Biochemist: This site mixes greasy leucine, methionine and aromatic side chains with charged lysines and glutamates, mostly on helices. How does a binder cover the apolar parts without stranding a charge? Our target is an ASCH domain-containing protein from Leuconostoc, possibly one domain of it: MKALVIRQPYASQIMFGSKKIEYRSWHPGKVTDFLVVSSAKSQQGTFDLMLPKRTALATVHIDRVSQDDDIYAWHLTVTSWVKPFLVKGKLGWLSIDDRLIHQNTAVLADLKSYRCDKIVSSRIEPFEKELSAIAMSQMPKTYAKVLADSGLDELYKVWQARHQHGY

The starting binder is a nanobody, with both chains numbered sequentially rather than by an antibody scheme: QVQLQESGGGLVQAGGSLRLSCAASGSISFILRVDWDRQAPGKQRELVATINYLGSTSYADSVKGRFTISRDNAKNTVYLQMNSLKPEDTAVYYCNAQILRLLGLQYDYWGQGTQVTVSS

Predicted complex (target, then binder):
Amino acid sequence: MKALVIRQPYASQIMFGSKKIEYRSWHPGKVTDFLVVSSAKSQQGTFDLMLPKRTALATVHIDRVSQDDDIYAWHLTVTSWVKPFLVKGKLGWLSIDDRLIHQNTAVLADLKSYRCDKIVSSRIEPFEKELSAIAMSQMPKTYAKVLADSGLDELYKVWQARHQHGY
Amino acid sequence: QVQLQESGGGLVQAGGSLRLSCAASGSISFILRVDWDRQAPGKQRELVATINYLGSTSYADSVKGRFTISRDNAKNTVYLQMNSLKPEDTAVYYCNAQILRLLGLQYDYWGQGTQVTVSS
């Protein structure tokens, strides 16, 4: 299956169905379906410390492609969640061995309530647990200590103070 | 939803021991921190012991060296081993779990409490 590396938080937003359009300077060509992989790199100025990086998350279908000047809008629908696994990313299309990809389509029935009502169903819970564990294991030690000692609100304040200066 | 169930309370003589358990069930994504609090009749609730997801522990001065907090991640259970119990340890003991969701939300959950009574 073809895969695409997407920066956080956008990779998770696609997985959750809250982001429905991926903007690229290039057309997807003959690719109609792909595996979403989160990047090792964050979108500058975005808080993503609790989101898994370098991880296969979901499959999507490209419903249509629209164009405005040099920008292509890829209109996406989530087609499955996948059992998470680490992926070493590169620019452009990756080819991933289909034997690594274990799709779960049953979660799609729960996706709207998960996103809109914050309901973690029994189908979603195993994915939430595994992806959270990956993200926490990837968190830099100084941030992990702030989170462990002082919780999410303090982590955000510490992160914001360091990144409001262009870091 | 997350549900916390305390157990292991009861009546014990001074100098005795009890082991409290806090078992978590339901939609458990990631437990950041579990606290044991206690409240004696006519007193304010006080923090007794804490364990966080990094394994760091802390204790109230009144219980240091007597109480030990620990966890079993396979069972989603946190324990409070209470040794050398004193009448002053008589209280209702509550567990509190702070849970992190992948959507970037943090929730607190409380158990119903378990009574510990230490007779002289």

Structural biologist: All the structures and binding effects here are computed, and none is measured. Changes are always in the binder, and the residues they touch are the target's.

Biochemist: The first candidate has L to V at position 54, in CDR2, where leucine rests on the target's A148.

Structural biologist: Predicted binding is much weaker than for the start, and no reliable pose emerges. Valine is shorter and branches near the backbone, so it may fail to reach that helix.

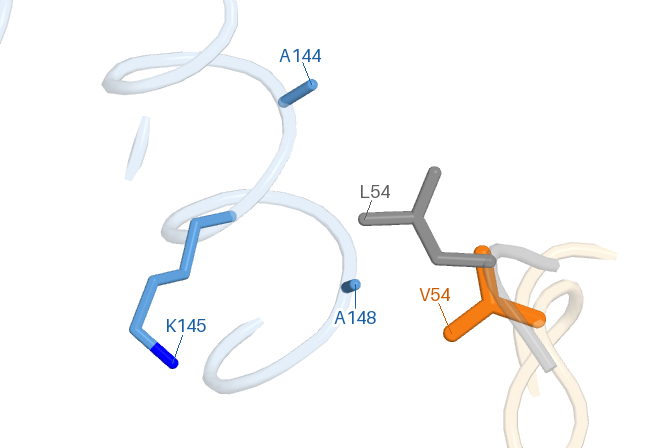
L to V at position 54 near target A144, K145 and A148, with the old side chain gray, the new one orange and target residues blue. Throughout, dashed lines are the polar contacts of just the one model drawn; the discussion ignores those that don't recur across predictions.

Biochemist: What about L to F at position 100 with Q to E at position 106, both in CDR3? L100 touches M50, L147 and L152, while Q106 lies against L152 and hydrogen-bonds to its backbone.

Structural biologist: The pair is predicted to be deleterious. F100 keeps M50 but trades the leucines for S132, and E106 retains the glutamine's contacts. Either the shifted packing or the added charge could be responsible.

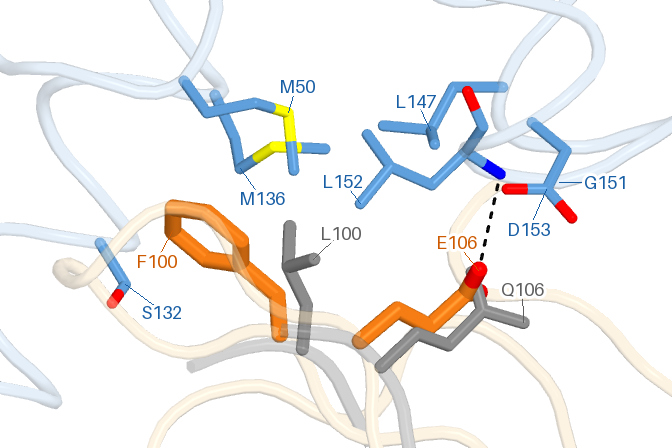
The changes at positions 100 and 106, with target M50, S132, L147 and L152.

Biochemist: Take R to G at position 101 and L to F at position 105. In CDR3, R101 lies against V120 and E128, and L105 against K118.

Structural biologist: This candidate is far less likely to bind, by the model, and has no dependable pose. Lost arginine packing or crowding by the ring might explain it.

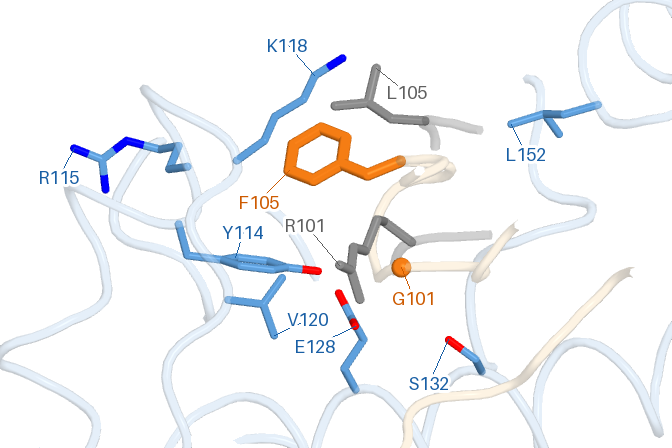
The changes at positions 101 and 105, with target K118, V120 and E128.

Biochemist: Suppose L to F at position 100 comes with D to N at position 108, a CDR3 residue with no steady target contact.

Structural biologist: Predicted affinity increases, making this the running best. F100 meets M50, S132 and M136, while N108 stays off the target. Methionines pack well against aromatic rings, and shedding a negative charge might help near an acidic patch, but neither change can claim the credit alone.

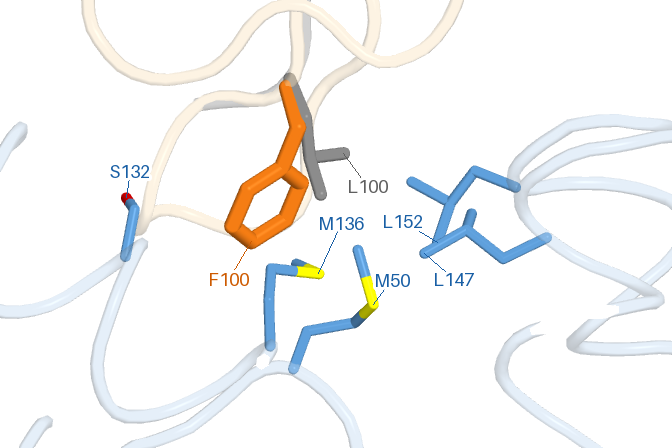
L to F at position 100, with target M50, S132, M136, L147 and L152.

Biochemist: On that background, what does Q to E at position 106 do alone? The glutamine still holds L152.

Structural biologist: Predicted affinity decreases sharply. The L152 contacts persist, though the binder's L54 loses the target's A144. A carboxylate probably suits this spot, close to the target's D153, less than a neutral amide. That may also explain the earlier pair containing E106.

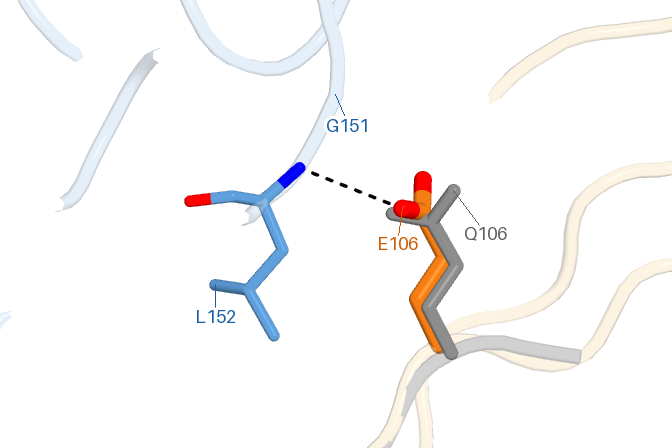
Q to E at position 106, with target G151 and L152.

Biochemist: In CDR1, consider I to Q at position 28. The isoleucine only grazes E125.

Structural biologist: We expect a much weaker binder. Glutamine reaches E125 and K129, but the binder's S27 lets go of V120 and its F30 loses S132. The new contact seems to displace the loop.

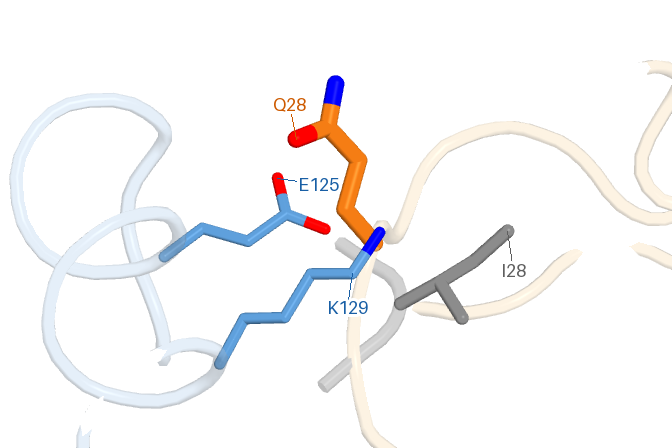
I to Q at position 28, with target E125 and K129.

Biochemist: How about F to Y at position 30 with L to S at position 102? F30 in CDR1 covers S132, A133 and M136. L102 in CDR3 contacts E128 and L131, and its backbone hydrogen-bonds to E128.

Structural biologist: Together they are predicted to be strongly deleterious, leaving no trustworthy pose. Both put hydroxyls where apolar groups packed, which could be costly without hydrogen-bond partners.

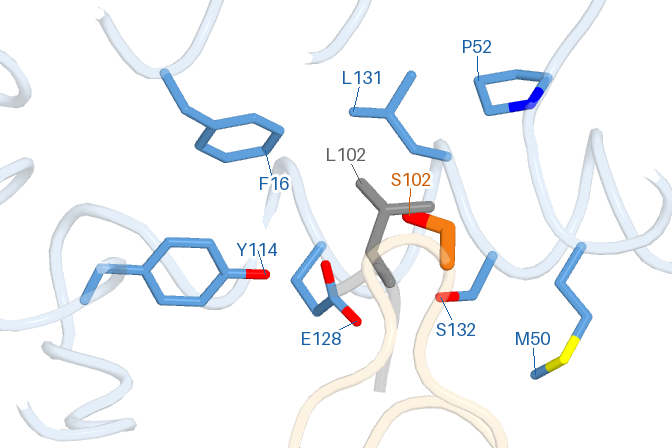
L to S at position 102, with target F16, E128 and L131.

Biochemist: Another candidate has F to R at position 30 and L to A at position 105, replacing the ring on the S132 helix and the leucine on K118.

Structural biologist: Predicted binding is far weaker. R30 keeps only M136, A105 just brushes L152, and the binder's L54 loses A144. The binder's R101 gains a salt bridge to E128 and its L32 reaches M136, without rescuing it. I suspect the missing ring, though that change isn't isolated.

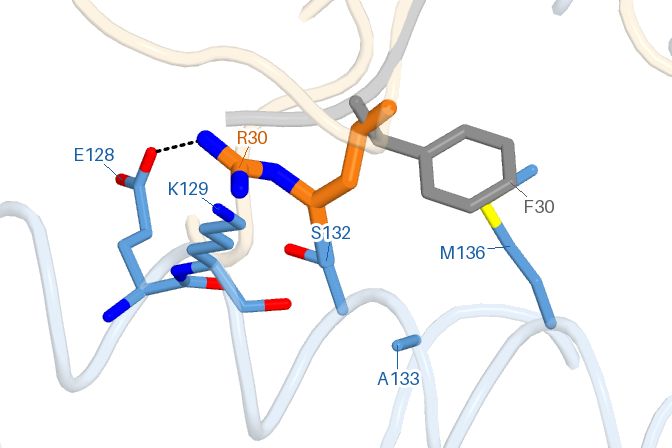
F to R at position 30, with target S132, A133 and M136.

Biochemist: And L to G at position 105 alone, removing the side chain that leans on K118?

Structural biologist: That is predicted to be beneficial, and joins F100 and N108 in the running best. Glycine hardly touches L152, so added contact can't explain it. Perhaps it lets CDR3 adopt a backbone shape that other residues resist.

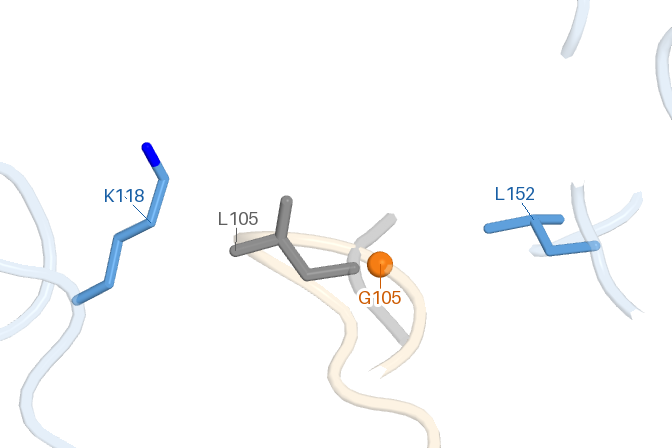
L to G at position 105, with target K118 and L152.

Biochemist: What of F to T at position 30, where the ring still spans S132, A133 and M136?

Structural biologist: Predicted affinity decreases. Threonine touches only M136, and the binder's F100 shifts from M136 to L152. A small polar side chain apparently cannot cover this helix face as phenylalanine does.

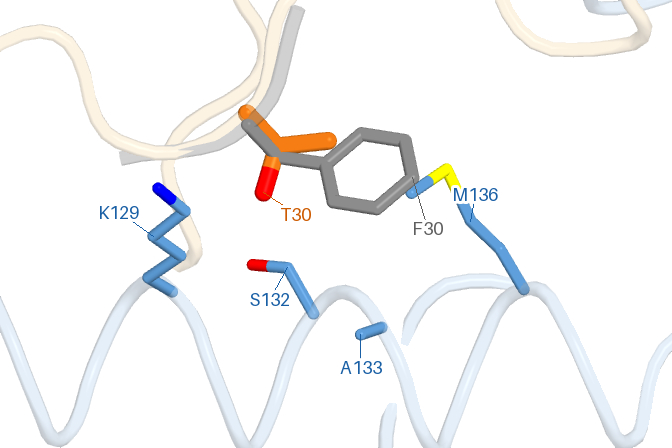
F to T at position 30, with target S132, A133 and M136.

Biochemist: Now L to I at position 103 with G to L at position 105. L103 in CDR3 nestles against F16, Y114, R115 and K118, while G105 skims L152.

Structural biologist: It is expected to be a weaker binder. I103 loses R115 but gains a backbone hydrogen bond to E128, L105 rests on L152, and the binder's S29 picks up E128. Undoing the glycine could account for the drop, so isoleucine's share is unclear.

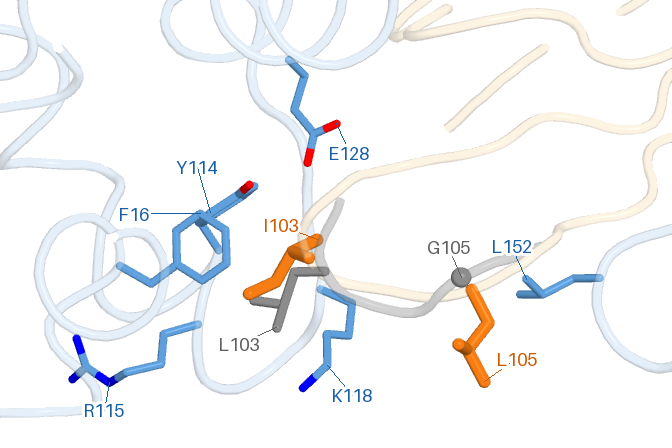
The changes at positions 103 and 105, with target F16, Y114, R115, K118 and L152.

Biochemist: In CDR2, take Y to R at position 53 and L to F at position 54. Y53 covers M136, L147 and A148, and L54 covers A144 and A148.

Structural biologist: By the model, binding becomes much less likely. R53 retains only M136, F54 adds K145, and the binder's F30 loses A133. A charged group plausibly makes a poor substitute for a ring on this apolar patch, though F54 may contribute.

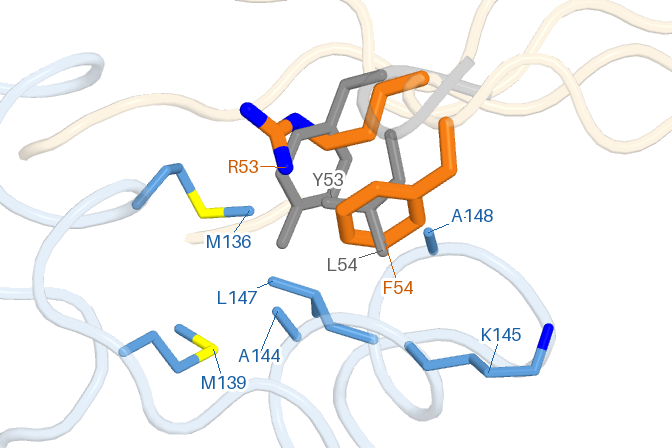
The changes at positions 53 and 54, with target M136, A144, K145, L147 and A148.

Biochemist: What happens with F to W at position 100? The phenylalanine sits against M50, S132 and M136.

Structural biologist: The change is predicted to be deleterious. Tryptophan keeps the methionines but loses S132, suggesting that the larger ring cannot settle as closely.

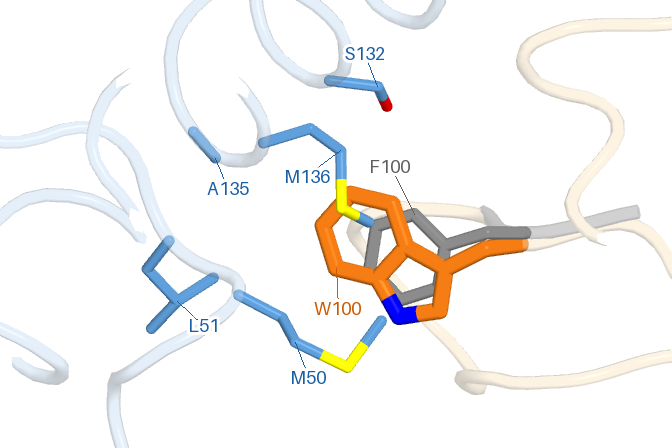
F to W at position 100, with target M50, S132 and M136.

Biochemist: Consider F to L at position 100, at that same spot, with L to P at position 103, in the patch between F16 and K118.

Structural biologist: Predicted affinity falls steeply. L100 loses S132, and P103 keeps only F16 and Y114. The binder's L102 gains M50 and a backbone hydrogen bond to Y114, while its R33 loses a hydrogen bond to D149's backbone. Proline may reshape the loop, but the smaller residue at 100 could matter too.

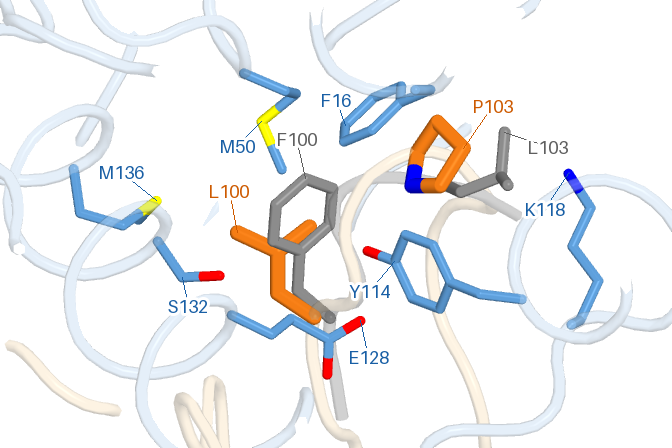
The changes at positions 100 and 103, with target F16, M50, Y114, K118 and S132.

Biochemist: And R to M at position 101 with L to F at position 102? R101 now rests on V120, and L102 on E128 and L131.

Structural biologist: Predicted binding is much weaker, with no convincing pose to inspect. The lost positive charge or an oversized ring beside L131 could be the cause.

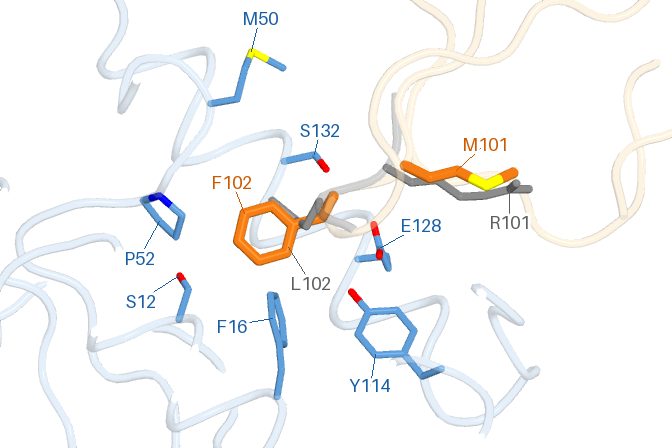
The changes at positions 101 and 102, with target F16, Y114 and E128.

Biochemist: Here is R to K at position 101, again by V120, with Y to K at position 107, a CDR3 residue that grazes K118.

Structural biologist: This is predicted to be neutral, so the running best stands. K101 brushes V120 and E128, and K107 makes no steady contact. The binder's I28 and S29 gain hydrogen bonds to E125 and E128, while its S27 loses one to V120 and its Y53 leaves M136. Keeping the charge at 101 may suffice, or the effects may cancel.

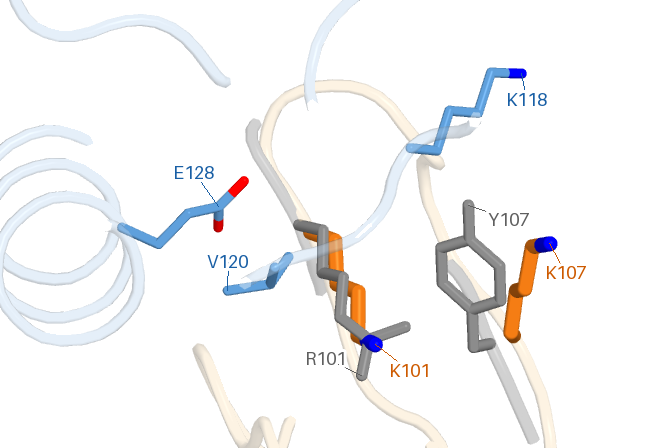
The changes at positions 101 and 107, with target K118, V120 and E128.

Biochemist: What about L to F at position 32 with L to I at position 103? L32 in CDR1 touches M136 and L147, and L103 holds F16, Y114, R115 and K118.

Structural biologist: We expect a weaker binder. F32 trades M136 for G151, and the binder's Y53 loses L147, perhaps crowded out. I103 again exchanges R115 for a backbone hydrogen bond to E128, and either change could be costly.

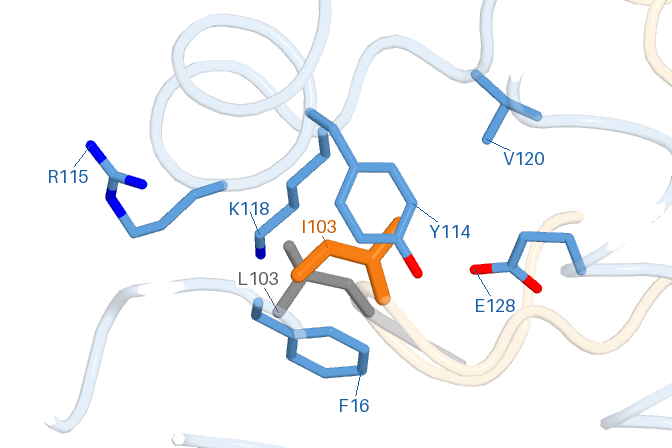
L to I at position 103, with target F16, Y114, R115, K118 and E128.

Biochemist: And L to I at position 32 alone, against M136 and L147?

Structural biologist: Predicted affinity is essentially unchanged, and the leucine stays. Isoleucine keeps L147 without M136, which suggests that this methionine contact is dispensable here.

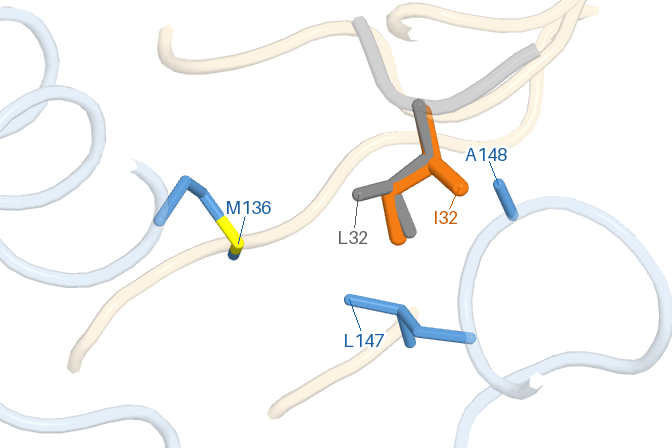
L to I at position 32, with target M136, L147 and A148.

Biochemist: Which design comes out best overall?

Structural biologist: The one carrying F100, G105 and N108. It has a confidently modelled interface and is expected to be a much stronger binder than the start: QVQLQESGGGLVQAGGSLRLSCAASGSISFILRVDWDRQAPGKQRELVATINYLGSTSYADSVKGRFTISRDNAKNTVYLQMNSLKPEDTAVYYCNAQIFRLLGGQYNYWGQGTQVTVSS

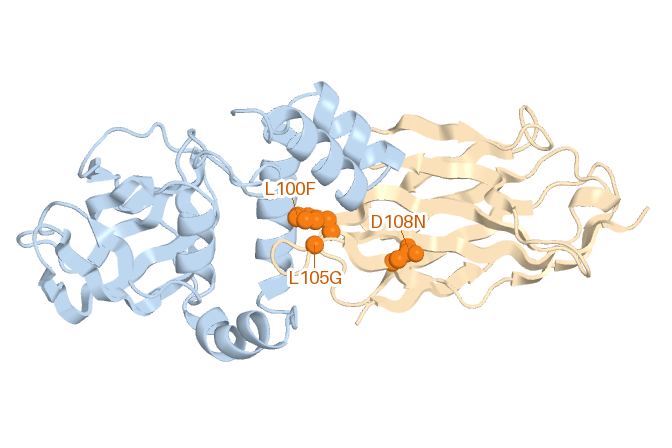
The final complex, with the target pale blue, the binder pale orange and side chains that differ from the start as orange spheres.

Biochemist: So what does this target want from a binder?

Structural biologist: The predictions favor apolar side chains of well-matched size. The binder's F30 and F100 cover the target's S132 and M136, with F100 also reaching M50. Its Y53 and L54 cover the helix around A148, and position 32 takes leucine or isoleucine against L147. Its L102 and L103 sit on L131 and the F16 and Y114 patch, although changes there always came paired with others.

Around that core, the predictions favor glycine at 105, neutral glutamine at 106 and probably a positive charge at 101, with N108 carried along unproven. The binder's S27 and R33 hydrogen-bond to the target backbone at V120 and D149. The predictions argue against glutamate at 106, glutamine at 28, valine at 54, threonine at 30 and tryptophan at 100, and an extra contact is no guarantee of stronger predicted binding.